Designing a minibinder against Amygdalobacter HPr

At the edge of this site, a serine sat in a loop just ahead of a helix that began with two leucines, placing a hydroxyl and exposed backbone beside a greasy patch. It belonged to our target, the putative phosphocarrier protein HPr from Amygdalobacter.

The target sequence: MVQKVVKFHCHANEQMKLVANLIQKASGYQSHISLETNGRKANCKSLLGMMSLGMQDDCEITITCDGADENEAIEDLVGYLSK

The starting binder, 81 residues long: GDDDDDDDEEEIKVVIQIAELLIEDLDNDDDNDYDYDPVFRRLRRYFRRKLKQAKSIKDRSPEAQAAIKLLEEVLEKMESQ

Every structure and binding effect here was a computed estimate that only experiments could confirm.

At the outset, the binder's first helix ran past target Lys17, Ala20 and Ile23 to that serine, Ser46, while its second helix lay against target Met16, Leu47, Leu48, Met51 and Ser52. Each step changed the binder and was compared with the running best.

1. The combination p.Glu10Asp + p.Leu22Phe + p.Leu43Val was predicted to be harmful, and the starting design stayed. Asp10 lost the salt bridge to target Lys17, while Phe22 still lay against target Leu47 and Leu48. Leu43 had rested on target Leu47 and Met51, but the shorter valine only grazed target Met16. Nearby binder residues also lost contact with the target's leucines, suggesting a looser hydrophobic core, though no single change could be blamed.

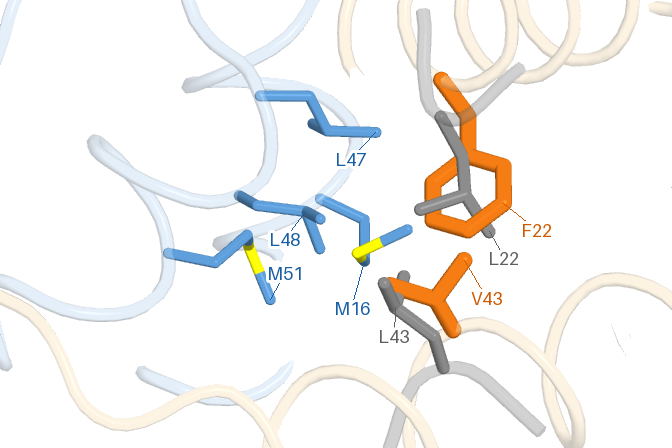
The changes p.Leu22Phe + p.Leu43Val near target Met16, Leu47, Leu48 and Met51, with old side chains gray, new ones orange and target residues blue. Each close-up shows one of several predicted models, with close polar atoms joined by dashes; the discussion ignores those that don't recur across predictions.

2. Next came p.Asp25Glu + p.Tyr46Gln, also predicted to be harmful and set aside. Binder Asp25 had hydrogen-bonded to target Ser46 and the backbone of target Leu47 and Leu48, as carboxylates often do at the start of a helix. Glutamate kept the bond to Leu47 but lost the others. Meanwhile, Gln46 hardly reached target Met16, where the tyrosine ring had rested. Either loss could have mattered.

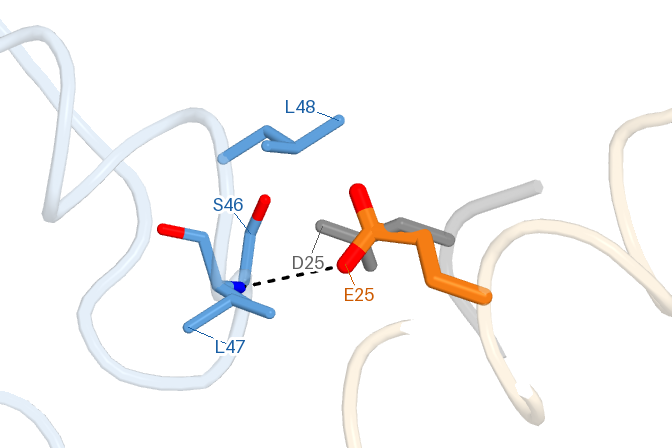
The change p.Asp25Glu beside target Ser46, Leu47 and Leu48.

3. For p.Tyr34Pro + p.Leu71Val, the prediction was harmless, with no gain to carry forward. Neither binder position, in the loop and the third helix respectively, held a steady target contact before or after. Binder Asp25 lost its bond to target Ser46, apparently at little cost.

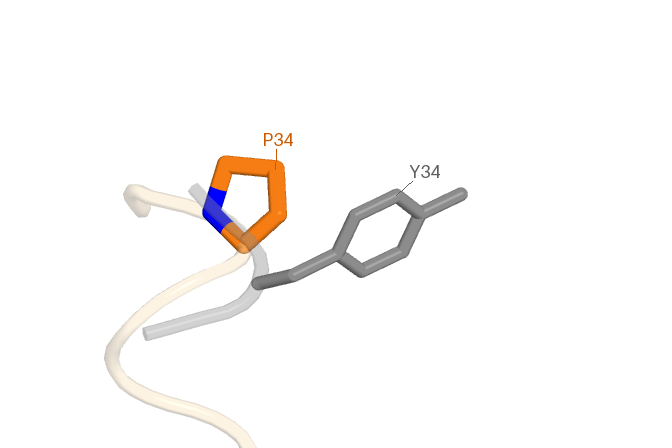
The change p.Tyr34Pro, with no target residue close enough to be drawn.

4. On its own, p.Glu10Asp was predicted to be harmless, and the running best stood. The shorter acid again gave up the salt bridge and only brushed target Lys17. That ion pair therefore seemed dispensable, which pointed to the changes at binder positions 22 and 43 as the likelier trouble in step 1.

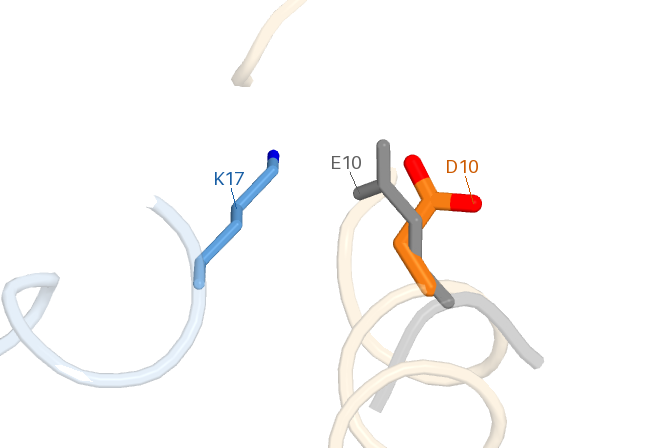
The change p.Glu10Asp next to target Lys17.

5. The trio p.Lys13Arg + p.Gln17Leu + p.Asp33Val was predicted to be helpful and became the running best. In the first helix, Gln17 had only skimmed target Ala20 and Gln24, whereas leucine settled against both. Positions 13 and 33 had no steady target contact on either side of the change. Covering a small alanine with a nonpolar side chain was a plausible source of the gain, but it was never tested alone.

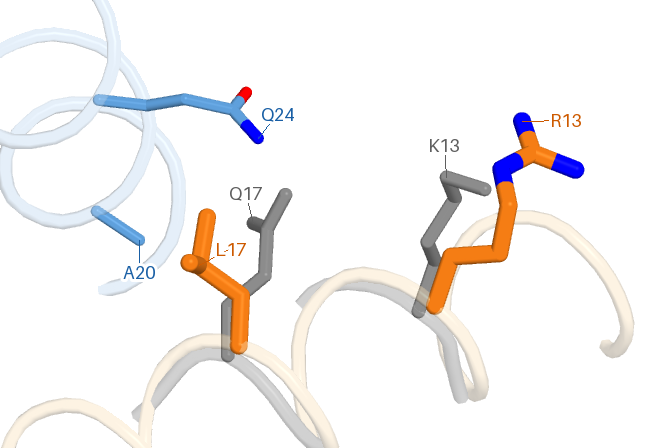
The changes p.Gln17Leu + p.Lys13Arg near target Ala20 and Gln24.

6. Together, p.Asp25Glu + p.Tyr36Arg were predicted to be harmless and were not kept. This time glutamate preserved the hydrogen bonds to target Ser46 and the backbone of target Leu47 and Leu48. Arg36 abandoned the tyrosine's contacts with target Leu48 and Ser52, but binder Arg13 gained a bond to target Gln24, and binder Ile18 and Leu22 regained target Leu47. Gains and losses may have cancelled.

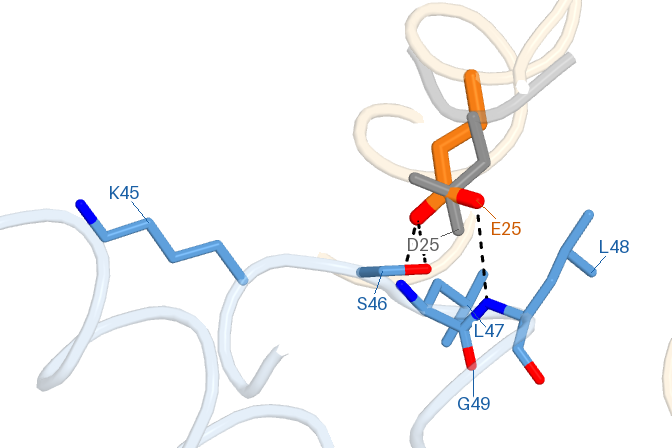
The change p.Asp25Glu among target Lys45, Ser46, Leu47, Leu48 and Gly49.

7. With p.Ile18Val + p.Tyr34Met the predicted effect was again harmless, leaving the running best in place. Valine, in the first helix, kept target Met16 but let go of target Ala20. By now the loop's Tyr34 lay against target Arg40 and Ser52 and bonded to the backbone of target Lys41, and methionine did none of this. The contacts did not explain why these losses cost so little.

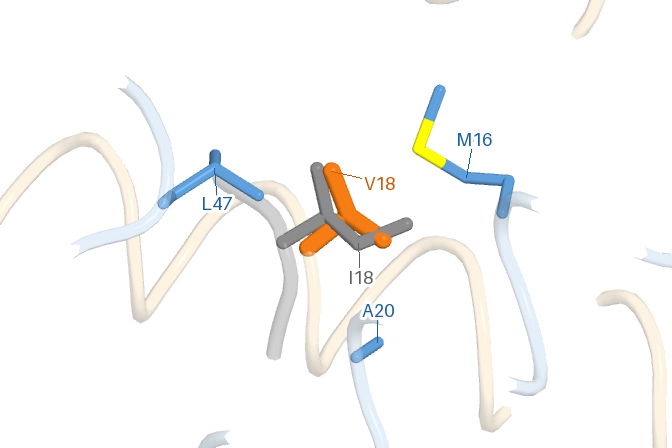
The change p.Ile18Val near target Met16, Ala20 and Leu47.

8. The single change p.Leu43Arg was predicted to be severely harmful and was dropped. Leucine had reached from the second helix to target Leu47 and Met51; with arginine, the binder could no longer be placed on the target with confidence. Presumably this greasy patch offered nothing to compensate a buried charge.

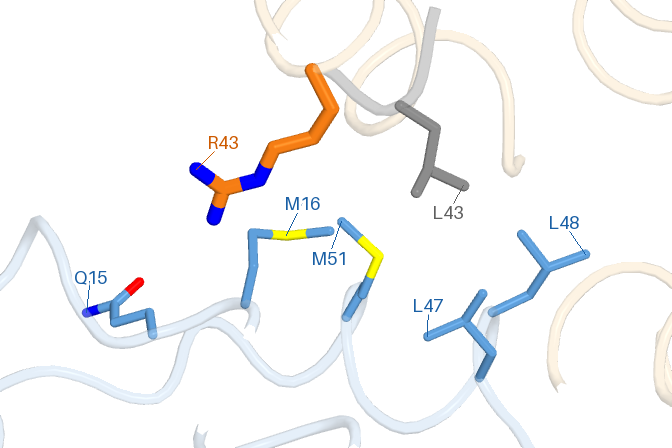
The change p.Leu43Arg, laid onto the earlier design's pose, near target Met16, Leu47, Leu48 and Met51.

9. A helpful result was predicted for p.Ile18Val + p.Glu24Arg, and both changes entered the running best. Valine again kept only target Met16, while binder Leu21 picked up target Ala20. Glu24 had made no steady contact, but the longer arginine reached from the first helix to donate hydrogen bonds to target Ser27 and the backbone of target Lys45. Since the valine had brought no gain in step 7, arginine looked the likelier contributor, although neither was isolated.

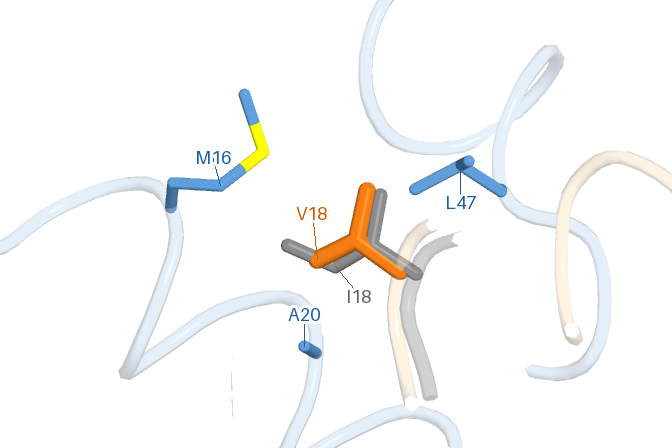
The change p.Ile18Val beside target Met16, Ala20 and Leu47.

10. The pair p.Glu10Trp + p.Asp25Arg was predicted to be very harmful and went no further. Tryptophan still leaned on target Lys17, without the salt bridge. Arg25 lost all of the aspartate's hold on target Ser46, Leu47 and Leu48, and neighbouring binder Arg24 lost its bonds too. Backbone NH groups at the start of a helix need an acceptor, which arginine's side chain could not supply, so position 25 was the stronger suspect.

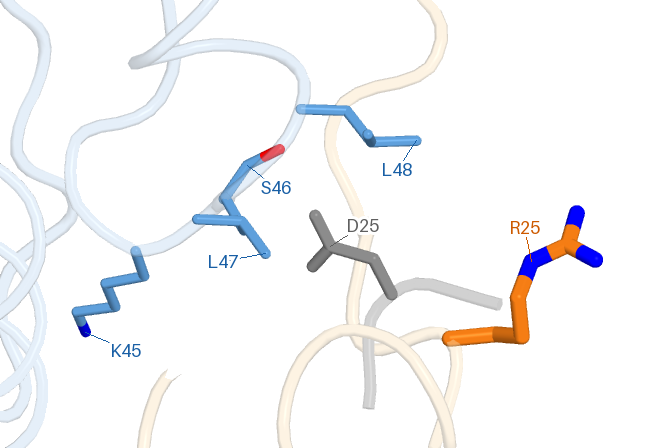
The change p.Asp25Arg facing target Lys45, Ser46, Leu47 and Leu48.

11. Tried alone, p.Asp25Glu was predicted to be harmful, so aspartate stayed. Glutamate bonded to target Ser46 and the backbone of target Leu47, but no longer to that of target Leu48. Binder Arg24 also lost target Ser27, and binder Leu21 lost target Ala20. The extra methylene seemed to make the fit less dependable: it had been accommodated in step 6, but not in these surroundings.

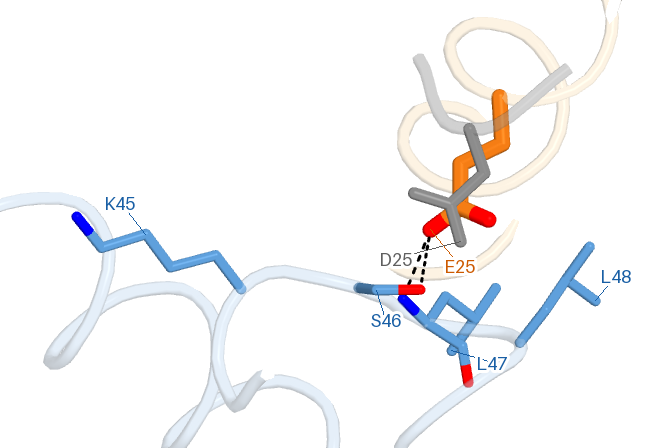
The change p.Asp25Glu alongside target Lys45, Ser46, Leu47 and Leu48.

12. Combining p.Leu17His + p.Leu21Val + p.Phe40Tyr was predicted to be strongly harmful, and none was retained. Histidine kept the contacts with target Ala20 and Gln24 and added a bond to the backbone of Ala20. Val21 held target Ile23 and Leu47 but lost Ala20, Tyr40 stayed on target Leu48, and binder Arg24 lost target Ser27. Added polarity and thinner packing may have hurt, but these modest shifts hardly explained so large a drop.

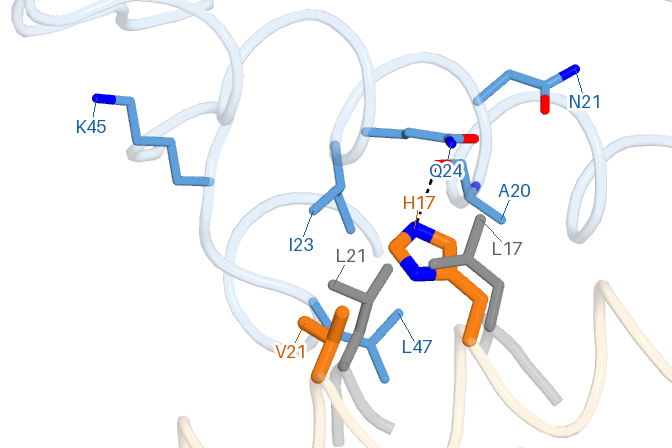
The changes p.Leu17His + p.Leu21Val near target Ala20, Ile23, Gln24 and Leu47.

13. The changes p.Glu10Met + p.Arg13Tyr were predicted to be harmless and were left behind. Methionine gave up the salt bridge and scarcely met target Lys17. Tyrosine just brushed target Asn21, where arginine had held no steady contact. As in step 4, this end of the first helix appeared tolerant.

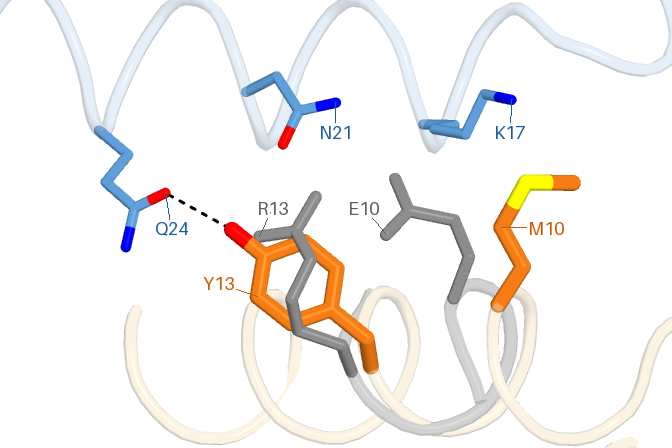
The changes p.Glu10Met + p.Arg13Tyr near target Lys17, Asn21 and Gln24.

14. By itself, p.Tyr46Trp was predicted to be helpful, giving a new running best. Both rings rested on target Met16 from the second helix, and the broader indole probably covered the methionine better, consistent with glutamine's poor reach in step 2. Contacts also shifted farther away: binder Asp31 gained a hydrogen bond to target Asn43, while binder Asp25 and Phe40 lost packing against target Leu48. The benefit may therefore have been partly indirect.

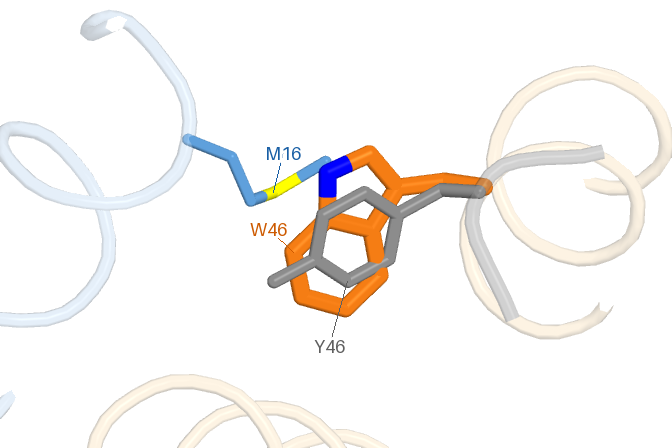
The change p.Tyr46Trp against target Met16.

15. Then p.Leu22Phe + p.Arg42Ile was predicted to be harmful, and the running best held. Phenylalanine added target Leu47 to the leucine's contact with target Leu48, and isoleucine settled on target Met51, which arginine had only grazed. However, the binder's loop lost the bonds from Asp31 to target Asn43 and from Asn32 to the backbone of target Lys41. The extra hydrophobic contact may have come at the loop's expense.

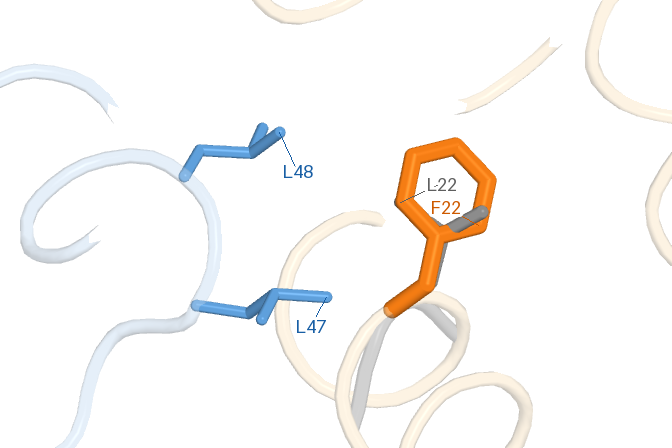
The change p.Leu22Phe next to target Leu47 and Leu48.

16. For p.Leu22Ala + p.Lys77Met, the prediction was markedly harmful, and both were discarded. Alanine lost target Leu48 and hardly reached target Leu47, and the same loop bonds disappeared. Position 77, in the third helix, had no steady target contact either way. A gap at position 22 was the likelier cause; since phenylalanine there had also appeared only in losing designs, leucine seemed about the right size.

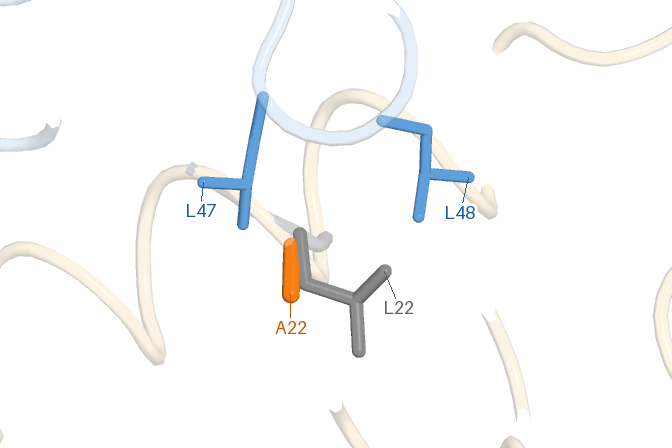
The change p.Leu22Ala opposite target Leu47 and Leu48.

17. The set p.Arg24Trp + p.Asp31His + p.Asp35Trp was predicted to be highly harmful and was not adopted. Arg24 had bonded to target Ser27 and the backbone of target Lys45, Asp31 to target Asn43, and Asp35 had formed a salt bridge with target Arg40. None of the replacement rings made a steady contact. This polar rim apparently wanted matching charges and hydrogen bonds, though the separate costs were unknown.

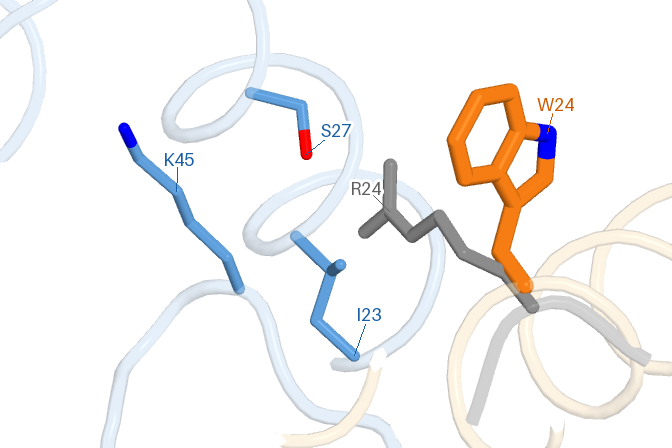
The change p.Arg24Trp near target Ile23, Ser27 and Lys45.

18. Taken alone, p.Asp25Leu was predicted to be severely harmful and was rejected. Leucine resembles aspartate in shape, but its side chain accepts no hydrogen bonds, and it kept no steady contact with target Ser46, Leu47 or Leu48. Binder Glu10, Leu21 and Leu22 lost contacts as well. Despite the greasy neighbours, this spot seemed to need the carboxylate.

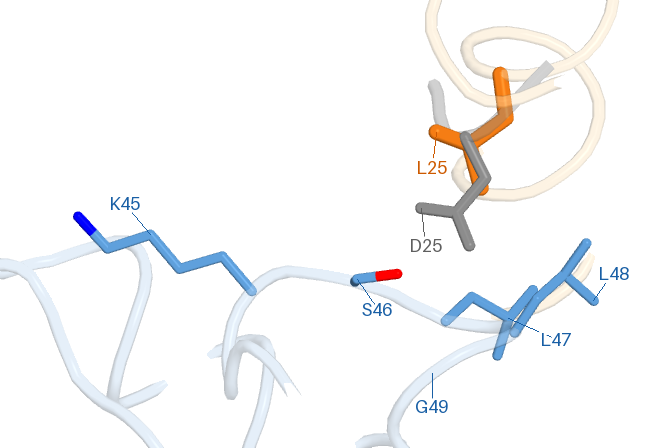
The change p.Asp25Leu beside target Lys45, Ser46, Leu47, Leu48 and Gly49.

The best design overall came from step 14 and carried p.Lys13Arg + p.Gln17Leu + p.Ile18Val + p.Glu24Arg + p.Asp33Val + p.Tyr46Trp. It was predicted to be far better than the start, with a confidently modelled interface.

Its sequence: GDDDDDDDEEEIRVVILVAELLIRDLDNDDDNVYDYDPVFRRLRRWFRRKLKQAKSIKDRSPEAQAAIKLLEEVLEKMESQ

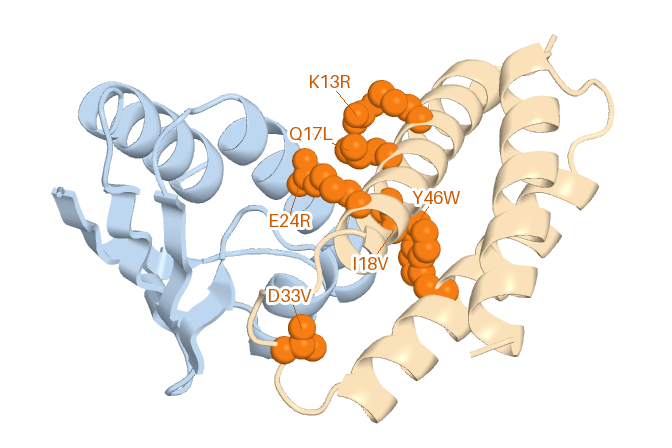
The final complex, with the target pale blue, the binder pale orange and side chains that differ from the start shown as orange spheres.

So what did this target want? The predictions favored aspartate at binder position 25, bonding to target Ser46 and the backbone of target Leu47 and Leu48. Around it they favored medium-sized nonpolar side chains: binder Leu22 on target Leu48, Leu43 on target Met51, and Leu17 and Leu21 over target Ala20. A broad aromatic ring, binder Trp46, suited target Met16. At the rim, with evidence only from combined changes, they favored binder Arg24 toward target Ser27 and Lys45, and binder Asp31 and Asp35 toward target Asn43 and Arg40. The salt bridge to target Lys17 appeared optional.

The predictions argued against arginine at binder position 43, against lengthening the acid at 25 or replacing it with a greasy or positive residue, and, less directly, against resizing the core leucines or trading the rim's polar groups for aromatic rings.